How do you get a small protein to hold on to a helical surface where greasy and charged groups sit side by side? Covering the aromatic and aliphatic side chains can pay well, but burying a neighbouring charge without a partner costs energy. That was the problem posed by this site on an integrase from Eubacteriales.

The target sequence was: MGCATGGGDGVTLSQAFDLFRRQKEIDGLNDNSITTYCRVISLFLDAVGRDLPVSDLTYDSVADYIIFVRRKGVSRATVATYVRNVKIFLRWLDTEERLSFNPLKIKVPKSPKKQVHQYSDSEIRLIFDTVKTTVPWITARNRAIIALMLDSGIRQCEVVGLLQSNIDREKMVMKITGKGAKDRMVSLGVVACQFLDYYLSICPYRDGPQVFYERRGQPITGNCVRVFVNRLQNKLGFELSSHKLRHNFATNYCLDHIRKNGQSDVYNLSILMGHESIETTKRYEHFAHEIVAAEGGISHLDHVWEMG

The starting design, a 68-residue minibinder, was: MFFYRSSYSKALLKIFFRFMKEAHEEVRSSSSGSDDNGGSSSDKKKWKKLFKKFKKRAKKYLKRLKKL

Predicted complex (target, then binder):
């Protein structure tokens, strides 16, 4: 029995990660963020040694991990994500346990510009066909969640927190409460409304205050959404995530505005997406312009530049 | 005025109504015109009302898309 006789002084990487996870829970991070940290950082722990004392961790250990990740054959964006999350963990750890190296010196490998995305009509059809479960109202729930994200671009955490009182079917808008209790009004499209109303028509818990419920009648969690989306992705031949659904909305928003008005509406898109960084929002605009240009050189500046 | 239109809105509506037809198939034996029996007559009525509601809403939306 007795205390550990570890004259190597203590905290192993596994123990340190348990403390990190607990701290993120105390800080109020949602289940999705915590699960992502767990998944990505567990790969690092496995590669380096879960029982390695923190005092024995070196920069070479991290460099070897980076090489290992690059050799996995994953995308450059995925490599960057893995390294970034490990850097976040090690920066936190340095404040708790002095590391033998400066974690700020870890350079996240270059990745392509933030990925934008657009799903084809066939991909959208396959998504809705594949999401089916054995429980009809859960199938309808999952389809409504996907339709809502596709049609409004709201965040996953905003979906799970959606209340029935937030939805105004006469005005076709939703009140979305974002970070810091700041509200915004977001359009509710006819398509999303159809899926939502059908779901509610067969949901056993529809009389409660929440929109979305899990099987036992509790409000849906971010983890529940992440689980069904991951399962769906594993059955599809392409990547699917709540972030990609939101990117798809933003790209289509820009495309629709460029095709209709000759220019995108980056400012209003940023508002709809909850004050997304203007730099990020401009990437959707740039991607949409690339798509239009590839479709035959339609230049909205040349067609609609009545101003000059 | 509509400053946002998804290029896939028509495809999504087709998908939605296919799913309504799947659910309606469990009741469609009653809509064959020869089945006026059964304790599910109220359920058949509810599904028909719901289907008509969604169809009407979709038709109004598609008309607006055509104008734009």
């Amino acid at each position: 029995m007795g205390c550990a006789t570890g004259g190597g002084d203590g905290v192993t990487l596994s123990q340190a990660f348990d403390l990190f996870r607990r701290q993120k829970e105390i800080d109020g991070l949602n289940d999705n963020s915590i699960t992502t940290y767990c998944r990505v950082i567990s790969l690092f722990l496995d590669a380096v040694g879960r029982d390695l004392p923190v005092s024995d961790l070196t920069y070479d250990s991290v460099a070897d991990y980076i090489i290992f990740v690059r050799r996995k054959g994953v995308s450059r964006a995925t490599v960057a994500t893995y390294v970034r999350n490990v850097k976040i963990f090690l920066r936190w750890l340095d404040t708790e346990e002095r590391l033998s190296f400066n974690p700020l010196k870890i350079k996240v490998p270059k990745s392509p510009k933030k990925q934008v995305h657009q799903y084809s009509d066939s991909e959208i059809r396959l998504i809705f066909d594949t999401v089916k479960t054995t429980v009809p109202w859960i199938t309808a729930r999952n389809r409504a969640i996907i339709a809502l994200m596709l049609d409004s671009g709201i965040r996953q955490c905003e979906v799970v927190g959606l209340l029935q009182s937030n939805i105004d079917r006469e005005k076709m808008v939703m009140k979305i409460t974002g970070k810091g209790a700041k509200d915004r009004m977001v359009s509710l499209g006819v398509v999303a409304c159809q899926f939502l109303d059908y779901y509610l028509s067969i949901c056993p818990y529809r009389d409660g205050p929440q929109v979305f419920y899990e099987r036992r009648g509790q409000p849906i969690t971010g983890n529940c959404v992440r689980v069904f989306v991951n399962r769906l992705q594993n059955k599809l031949g392409f990547e699917l995530s709540s972030h990609k659904l939101r990117h798809n909305f933003a790209t289509n928003y820009c495309l629709d505005h460029i095709r209709k008005n000759g220019q995108s509406d980056v400012y209003n898109l940023s508002i709809l997406m909850g004050h997304e960084s203007i730099e990020t929002t401009k990437r959707y605009e740039h991607f949409a312009h690339e798509i239009v240009a590839a479709e035959g050189g339609i230049s909205h500046l040349d067609h609609v530049w009545e101003m000059g | 005025m509509f400053f946002y239109r998804s290029s896939y809105s028509k495809a999504l509506l087709k998908i939605f109504f296919r799913f309504m037809k799947e659910a309606h198939e469990e009741v469609r034996s009653s809509s064959s015109g020869s089945d006026d029996n059964g304790g599910s007559s109220s359920d058949k009525k509810k599904w028909k009302k719901l289907f008509k509601k969604f169809k009407k809403r979709a038709k109004k939306y598609l008309k607006r898309l055509k104008k734009l």

Nothing was measured at the bench, so every structure and outcome here is a computed prediction. The binder had an N-terminal loop and two helices, and each variant was built on the best design so far and compared with it. The residues being changed always belong to the binder.

## R5→E/L12→V/F19→E/W47→I

R5 sat near the like-charged target K260. On the first helix, L12 rested against target I124, F128 and V191, and F19 against F128 and R143. W47 had no consistent partner.

This variant's predicted affinity for the target decreased sharply, and it could not be placed reliably. Shrinking L12 while putting a charge at position 19 plausibly spoiled the nonpolar face, though the individual effects could not be separated.

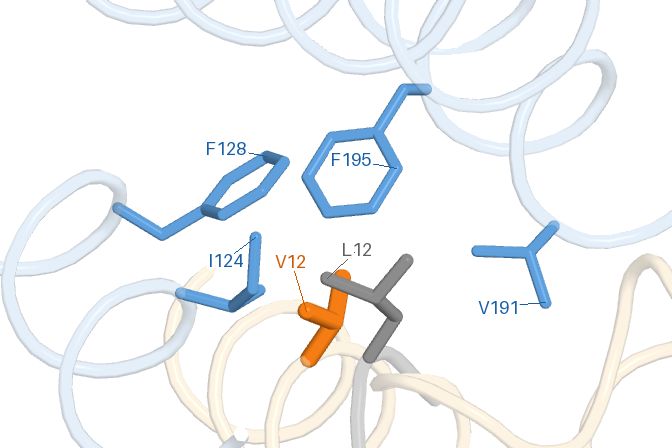
The L12→V change beside target I124, F128, V191 and F195, with the old side chain gray, the new one orange and target residues blue. Here and below, any dashes link polar atoms that lie close in one sampled model; the text follows the consensus of the predictions, so the two can differ.

## Y4→R

In the loop, Y4 lay against the target's aromatic F249 and Y253.

Here, predicted binding was on par with that of the starting design, which stayed in place. R4 only grazed target D256, but binder R5 left the vicinity of K260 and paired with target D151. That salt bridge may have offset the lost aromatic contacts.

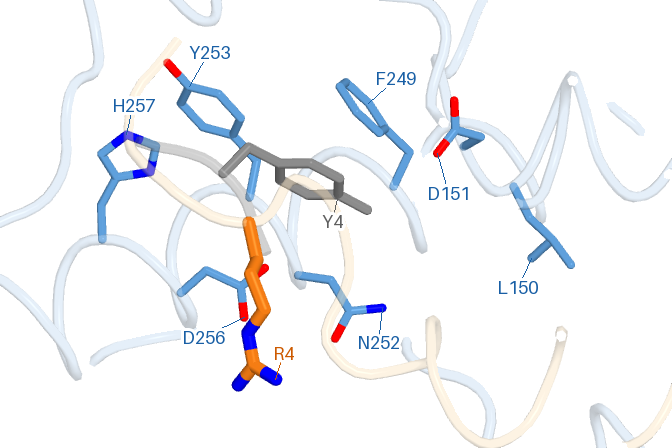
The Y4→R change, with target F249, Y253, D256 and H257.

## L12→V/F16→M/F54→I/R57→F

L12 touched target I124, F128 and V191, while F16 met Q194, F195 and Y198. On the second helix, F54 covered target Q194, D197 and Y198, and R57 touched V190, hydrogen-bonded to Q194 and paired with D197.

If you made these changes, computed binding went far down, with no dependable placement, and they were dropped. Removing the aromatic rings at 16 and 54 along with a salt bridge probably took too much from both helices.

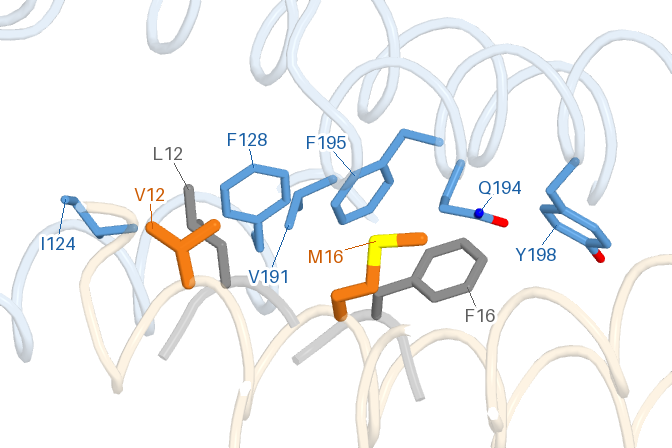
The F16→M and L12→V changes among target I124, F128, V191, Q194, F195 and Y198.

## S6→N/I15→M

S6 made a backbone hydrogen bond to target D256, and I15 leaned on target R125 and F128.

The variant's predicted affinity increased, and it became the best design so far. N6 had no steady partner, while M15 kept the isoleucine's neighbours. The binder shifted, bringing its L50 onto target S201 and its R5 away from K260. Flexible methionine may have fitted better along the arginine and the ring, but neither change was tried alone.

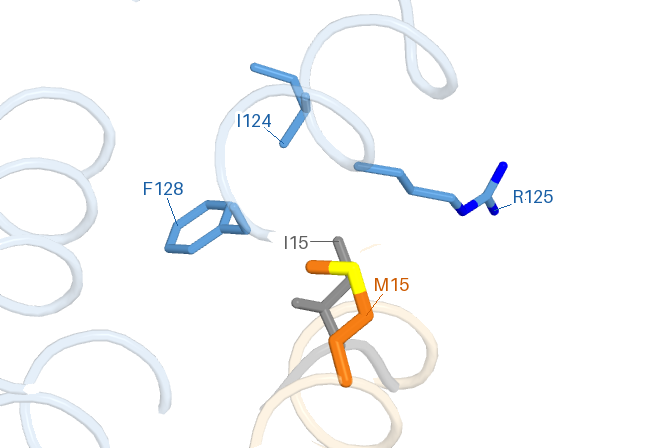
The I15→M change beside target I124, R125 and F128.

## M20→Q

M20, further along the first helix, lay on target Y198.

For this variant, modelled binding was far weaker than that of the best design so far, so methionine stayed. No convincing complex emerged. Glutamine is similar in length, which suggests that the tyrosine ring needed a nonpolar partner and that an amide was costly to bury there.

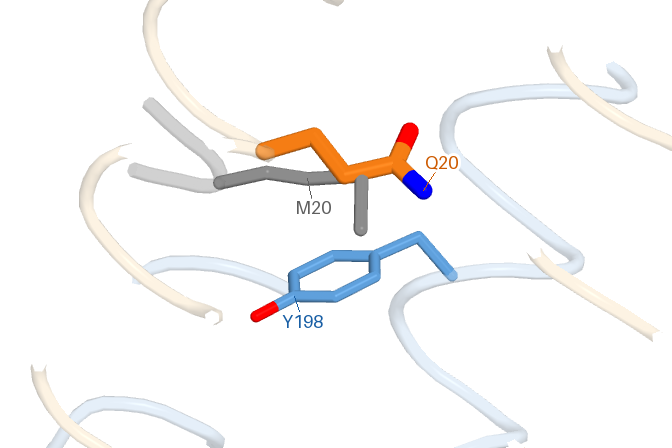
The M20→Q change next to target Y198.

## F17→I

F17, also on the first helix, merely brushed target Q194.

If you made this change, predicted binding went up, and it was carried forward. I17 had no regular contact with the target, but the binder moved. Its Y8 gained hydrogen bonds to target N248 and the backbone of Y119, while its L50 left S201. The benefit seemed indirect, perhaps because losing a bulky ring let the helix settle differently.

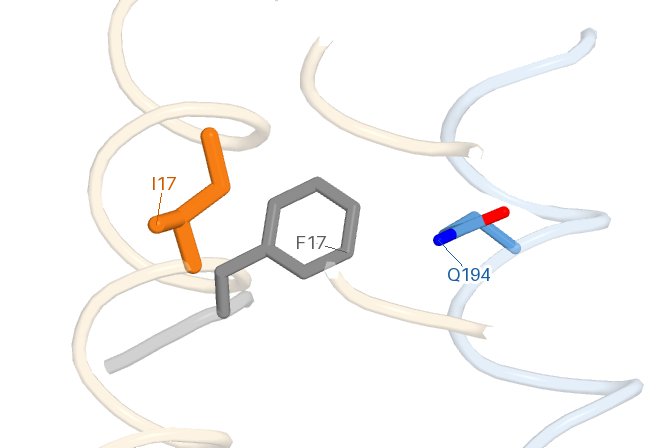
The F17→I change near target Q194.

## F16→L/E26→Q

F16 sat among target Q194, F195 and Y198, and E26 formed a salt bridge with target K132.

The variant's computed affinity decreased steeply, and it was set aside. L16 kept the same neighbours, while Q26 hydrogen-bonded to the target backbone at T133 and T134 and touched P136. The binder shifted, and its Y8 lost the bonds to Y119 and N248. Leucine may have filled the aromatic patch less well, but the missing salt bridge could also have been responsible.

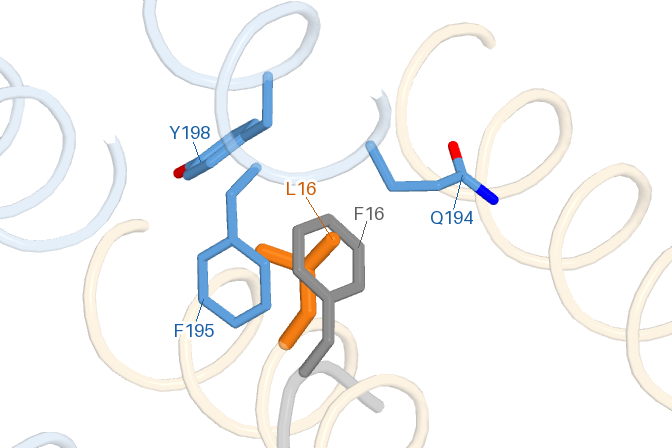
The F16→L change among target Q194, F195 and Y198.

## F3→L/Y4→H/R5→F/S7→R

By now the loop had moved, with F3 on target S187 and Y4 on V190. R5 only skimmed target D256 and K260, and S7 hardly reached D121.

Predicted binding in this case was stronger than that of the best design so far, and all these changes were kept. L3 and F5 gathered around target V190, while H4 touched G189 and made a backbone-to-backbone hydrogen bond with V190. R7 paired with target D121 and lay against N252, and binder N6 found target D151. The loop apparently now matched nonpolar groups to the valine and polar groups to the acids, though no single change could claim the gain.

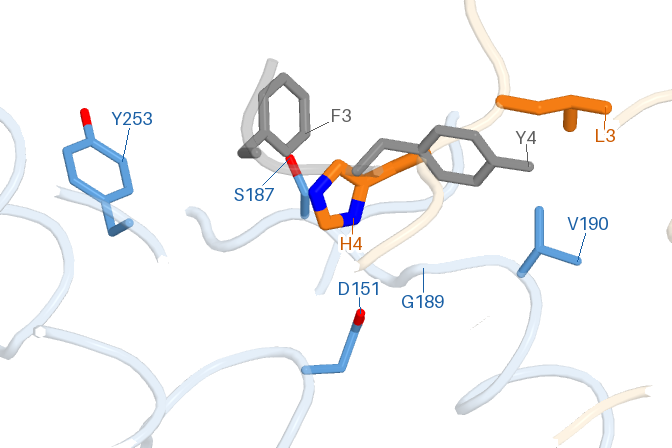
The Y4→H and F3→L changes, with target D151, S187, G189, V190 and Y253.

## L12→V

L12 still nestled among target I124, F128 and V191.

If you made this change alone, expected binding went far down, so leucine was retained. The binder adopted a different position, with V12 touching target D121 and I124. Valine is shorter and less comfortable in a helix, and probably could not span the same patch. This change might therefore have sufficed to sink the earlier variants containing it.

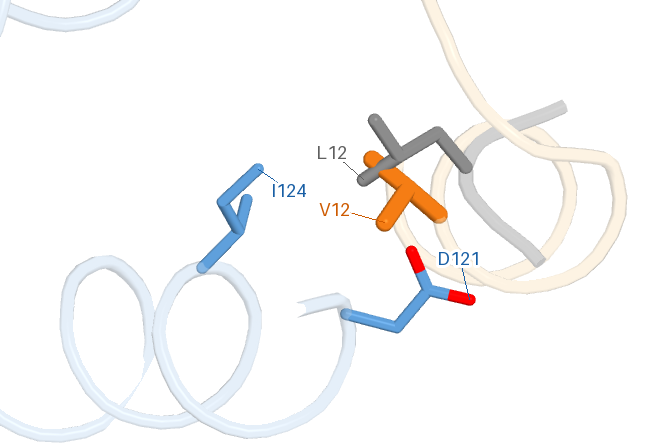
The L12→V change near target D121 and I124, with the old binder laid onto the new pose.

## F19→W

F19 was in contact with target F128, R143 and F195.

The variant's predicted affinity was maintained, and the change was not adopted. W19 kept those neighbours and added a hydrogen bond to target D129, while binder E26 lost its salt bridge to K132. There appeared to be room for a larger ring, but no net reward.

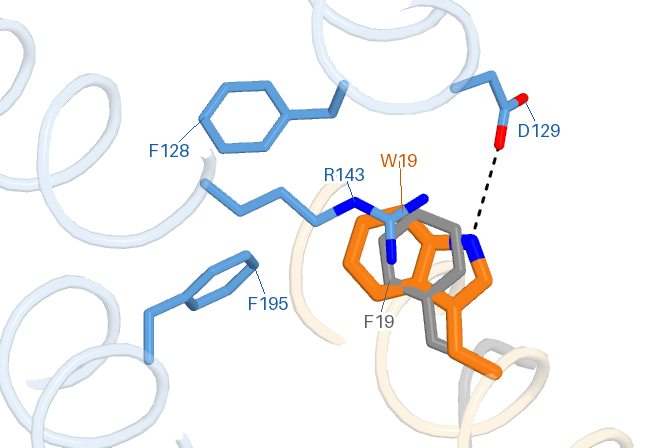
The F19→W change among target F128, D129, R143 and F195.

## F16→I/R18→K/E26→D/F54→M

F16 met target Q194, F195 and Y198. R18 and E26 paired with target D129 and K132, respectively. F54 lay across target D197, Y198 and S201, with a backbone hydrogen bond to Q194.

Here, computed binding was much weaker than that of the best design so far, which was retained. The complex was too uncertain to interpret. Each change looked conservative, but together they removed rings and shortened the charged side chains, probably eroding both packing and reach.

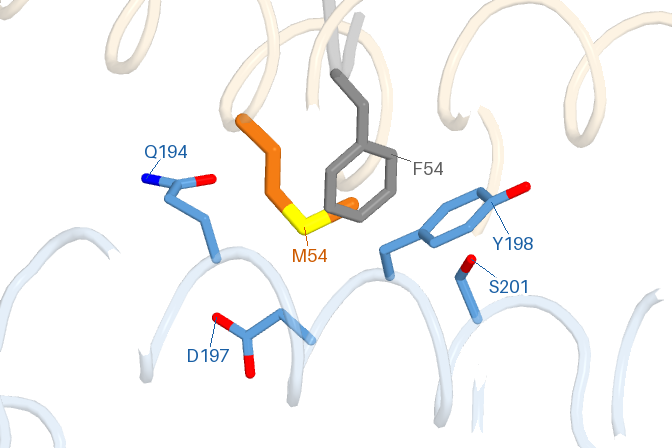
The F54→M change beside target Q194, D197, Y198 and S201.

## M1→E/N6→K/F51→L/Y61→F

M1 touched target M172, and N6 hydrogen-bonded to D151. On the second helix, F51 rested on target Y198 and Y61 on V190.

If you made these changes, predicted binding went down, and they were discarded. L51 and F61 kept their partners, with F61 also reaching Q194. However, E1 made no lasting contact, K6 scarcely reached D151 or D256, and binder residues 3 to 5 let go of target V190. A loosened loop seemed the likeliest explanation.

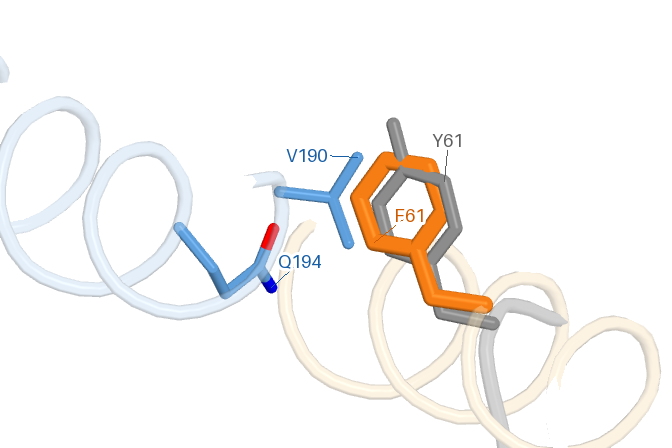
The Y61→F change beside target V190 and Q194.

## H4→R/A11→L

H4 touched target G189 and bonded to V190 through its backbone. A11 made only glancing contact with target R125.

The variant's modelled affinity was maintained, and the best design so far was unchanged. R4 preserved the histidine's contacts, paired with target D151 and hydrogen-bonded to S187. L11 reached target D121, I124 and R125. These extra contacts did not explain the level outcome.

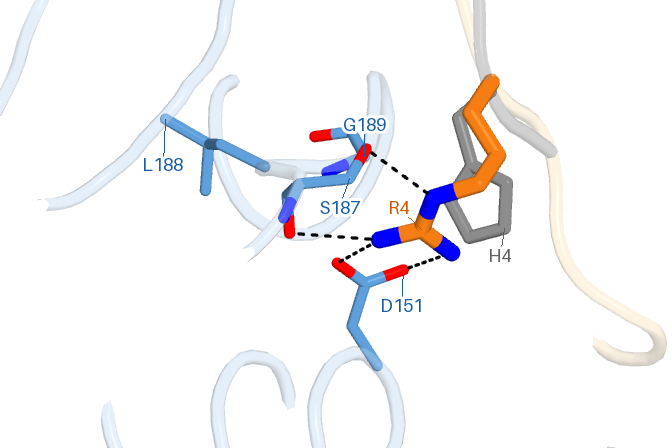
The H4→R change, with target D151, S187, L188 and G189.

## Y8→I/A11→Y/M15→Q/F16→R

Y8 lay against target Y119, I124 and L150, hydrogen-bonding to N248, N252 and the Y119 backbone. A11 grazed target R125, M15 rested on R125 and F128, and F16 on Q194, F195 and Y198.

Predicted binding for this variant was far weaker than that of the best design so far, with no credible placement, and it was not kept. Isoleucine could not supply the tyrosine's hydroxyl, and glutamine and arginine put polar groups on the greasy face. Any of these could have contributed.

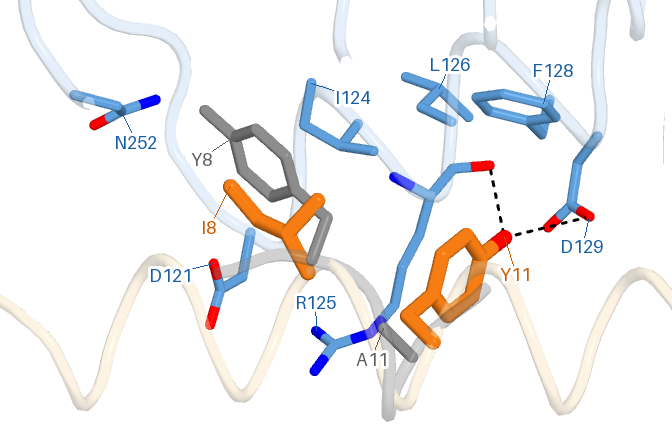
The Y8→I and A11→Y changes, with target D121, I124, R125, F128, D129 and N252.

## What this target wanted

The best design overall carried F3→L/Y4→H/R5→F/S6→N/S7→R/I15→M/F17→I. It had a confidently modelled interface and was predicted to bind far better than the starting design.

Its sequence was: MFLHFNRYSKALLKMFIRFMKEAHEEVRSSSSGSDDNGGSSSDKKKWKKLFKKFKKRAKKYLKRLKKL

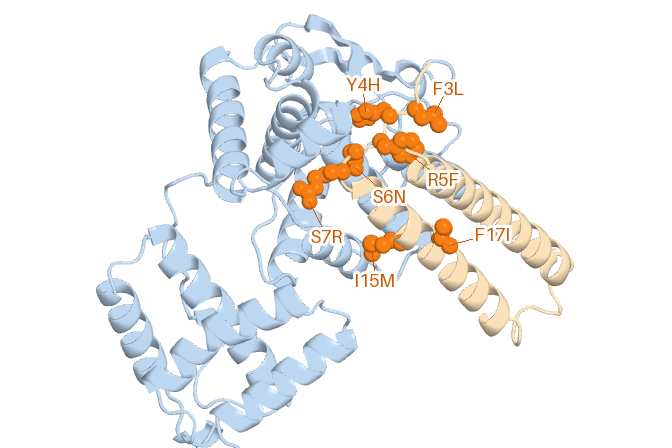
The final complex, with the target pale blue, the binder pale orange and side chains that differ from the start shown as orange spheres.

The predictions favored a nonpolar face on the first helix. The clearest evidence was for leucine at 12, against target I124, F128 and V191, and methionine at 20, against Y198. Position 19 accepted either phenylalanine or tryptophan, and the peripheral position 17 did better with isoleucine than phenylalanine. Every variant replacing F16 or F54 fared much worse, although always with other changes present.

Around that core, the favored design used Y8 for both packing and hydrogen bonds, and nonpolar loop residues at 3 and 5 to cover target V190. Binder R7, R18 and R57 met target D121, D129 and D197, and binder E26 met K132, though these pairs were never tested individually.

The predictions argued against shortening L12, making the core polar or loosening the loop from V190. They also gave no reason to count an added contact as a gain in itself.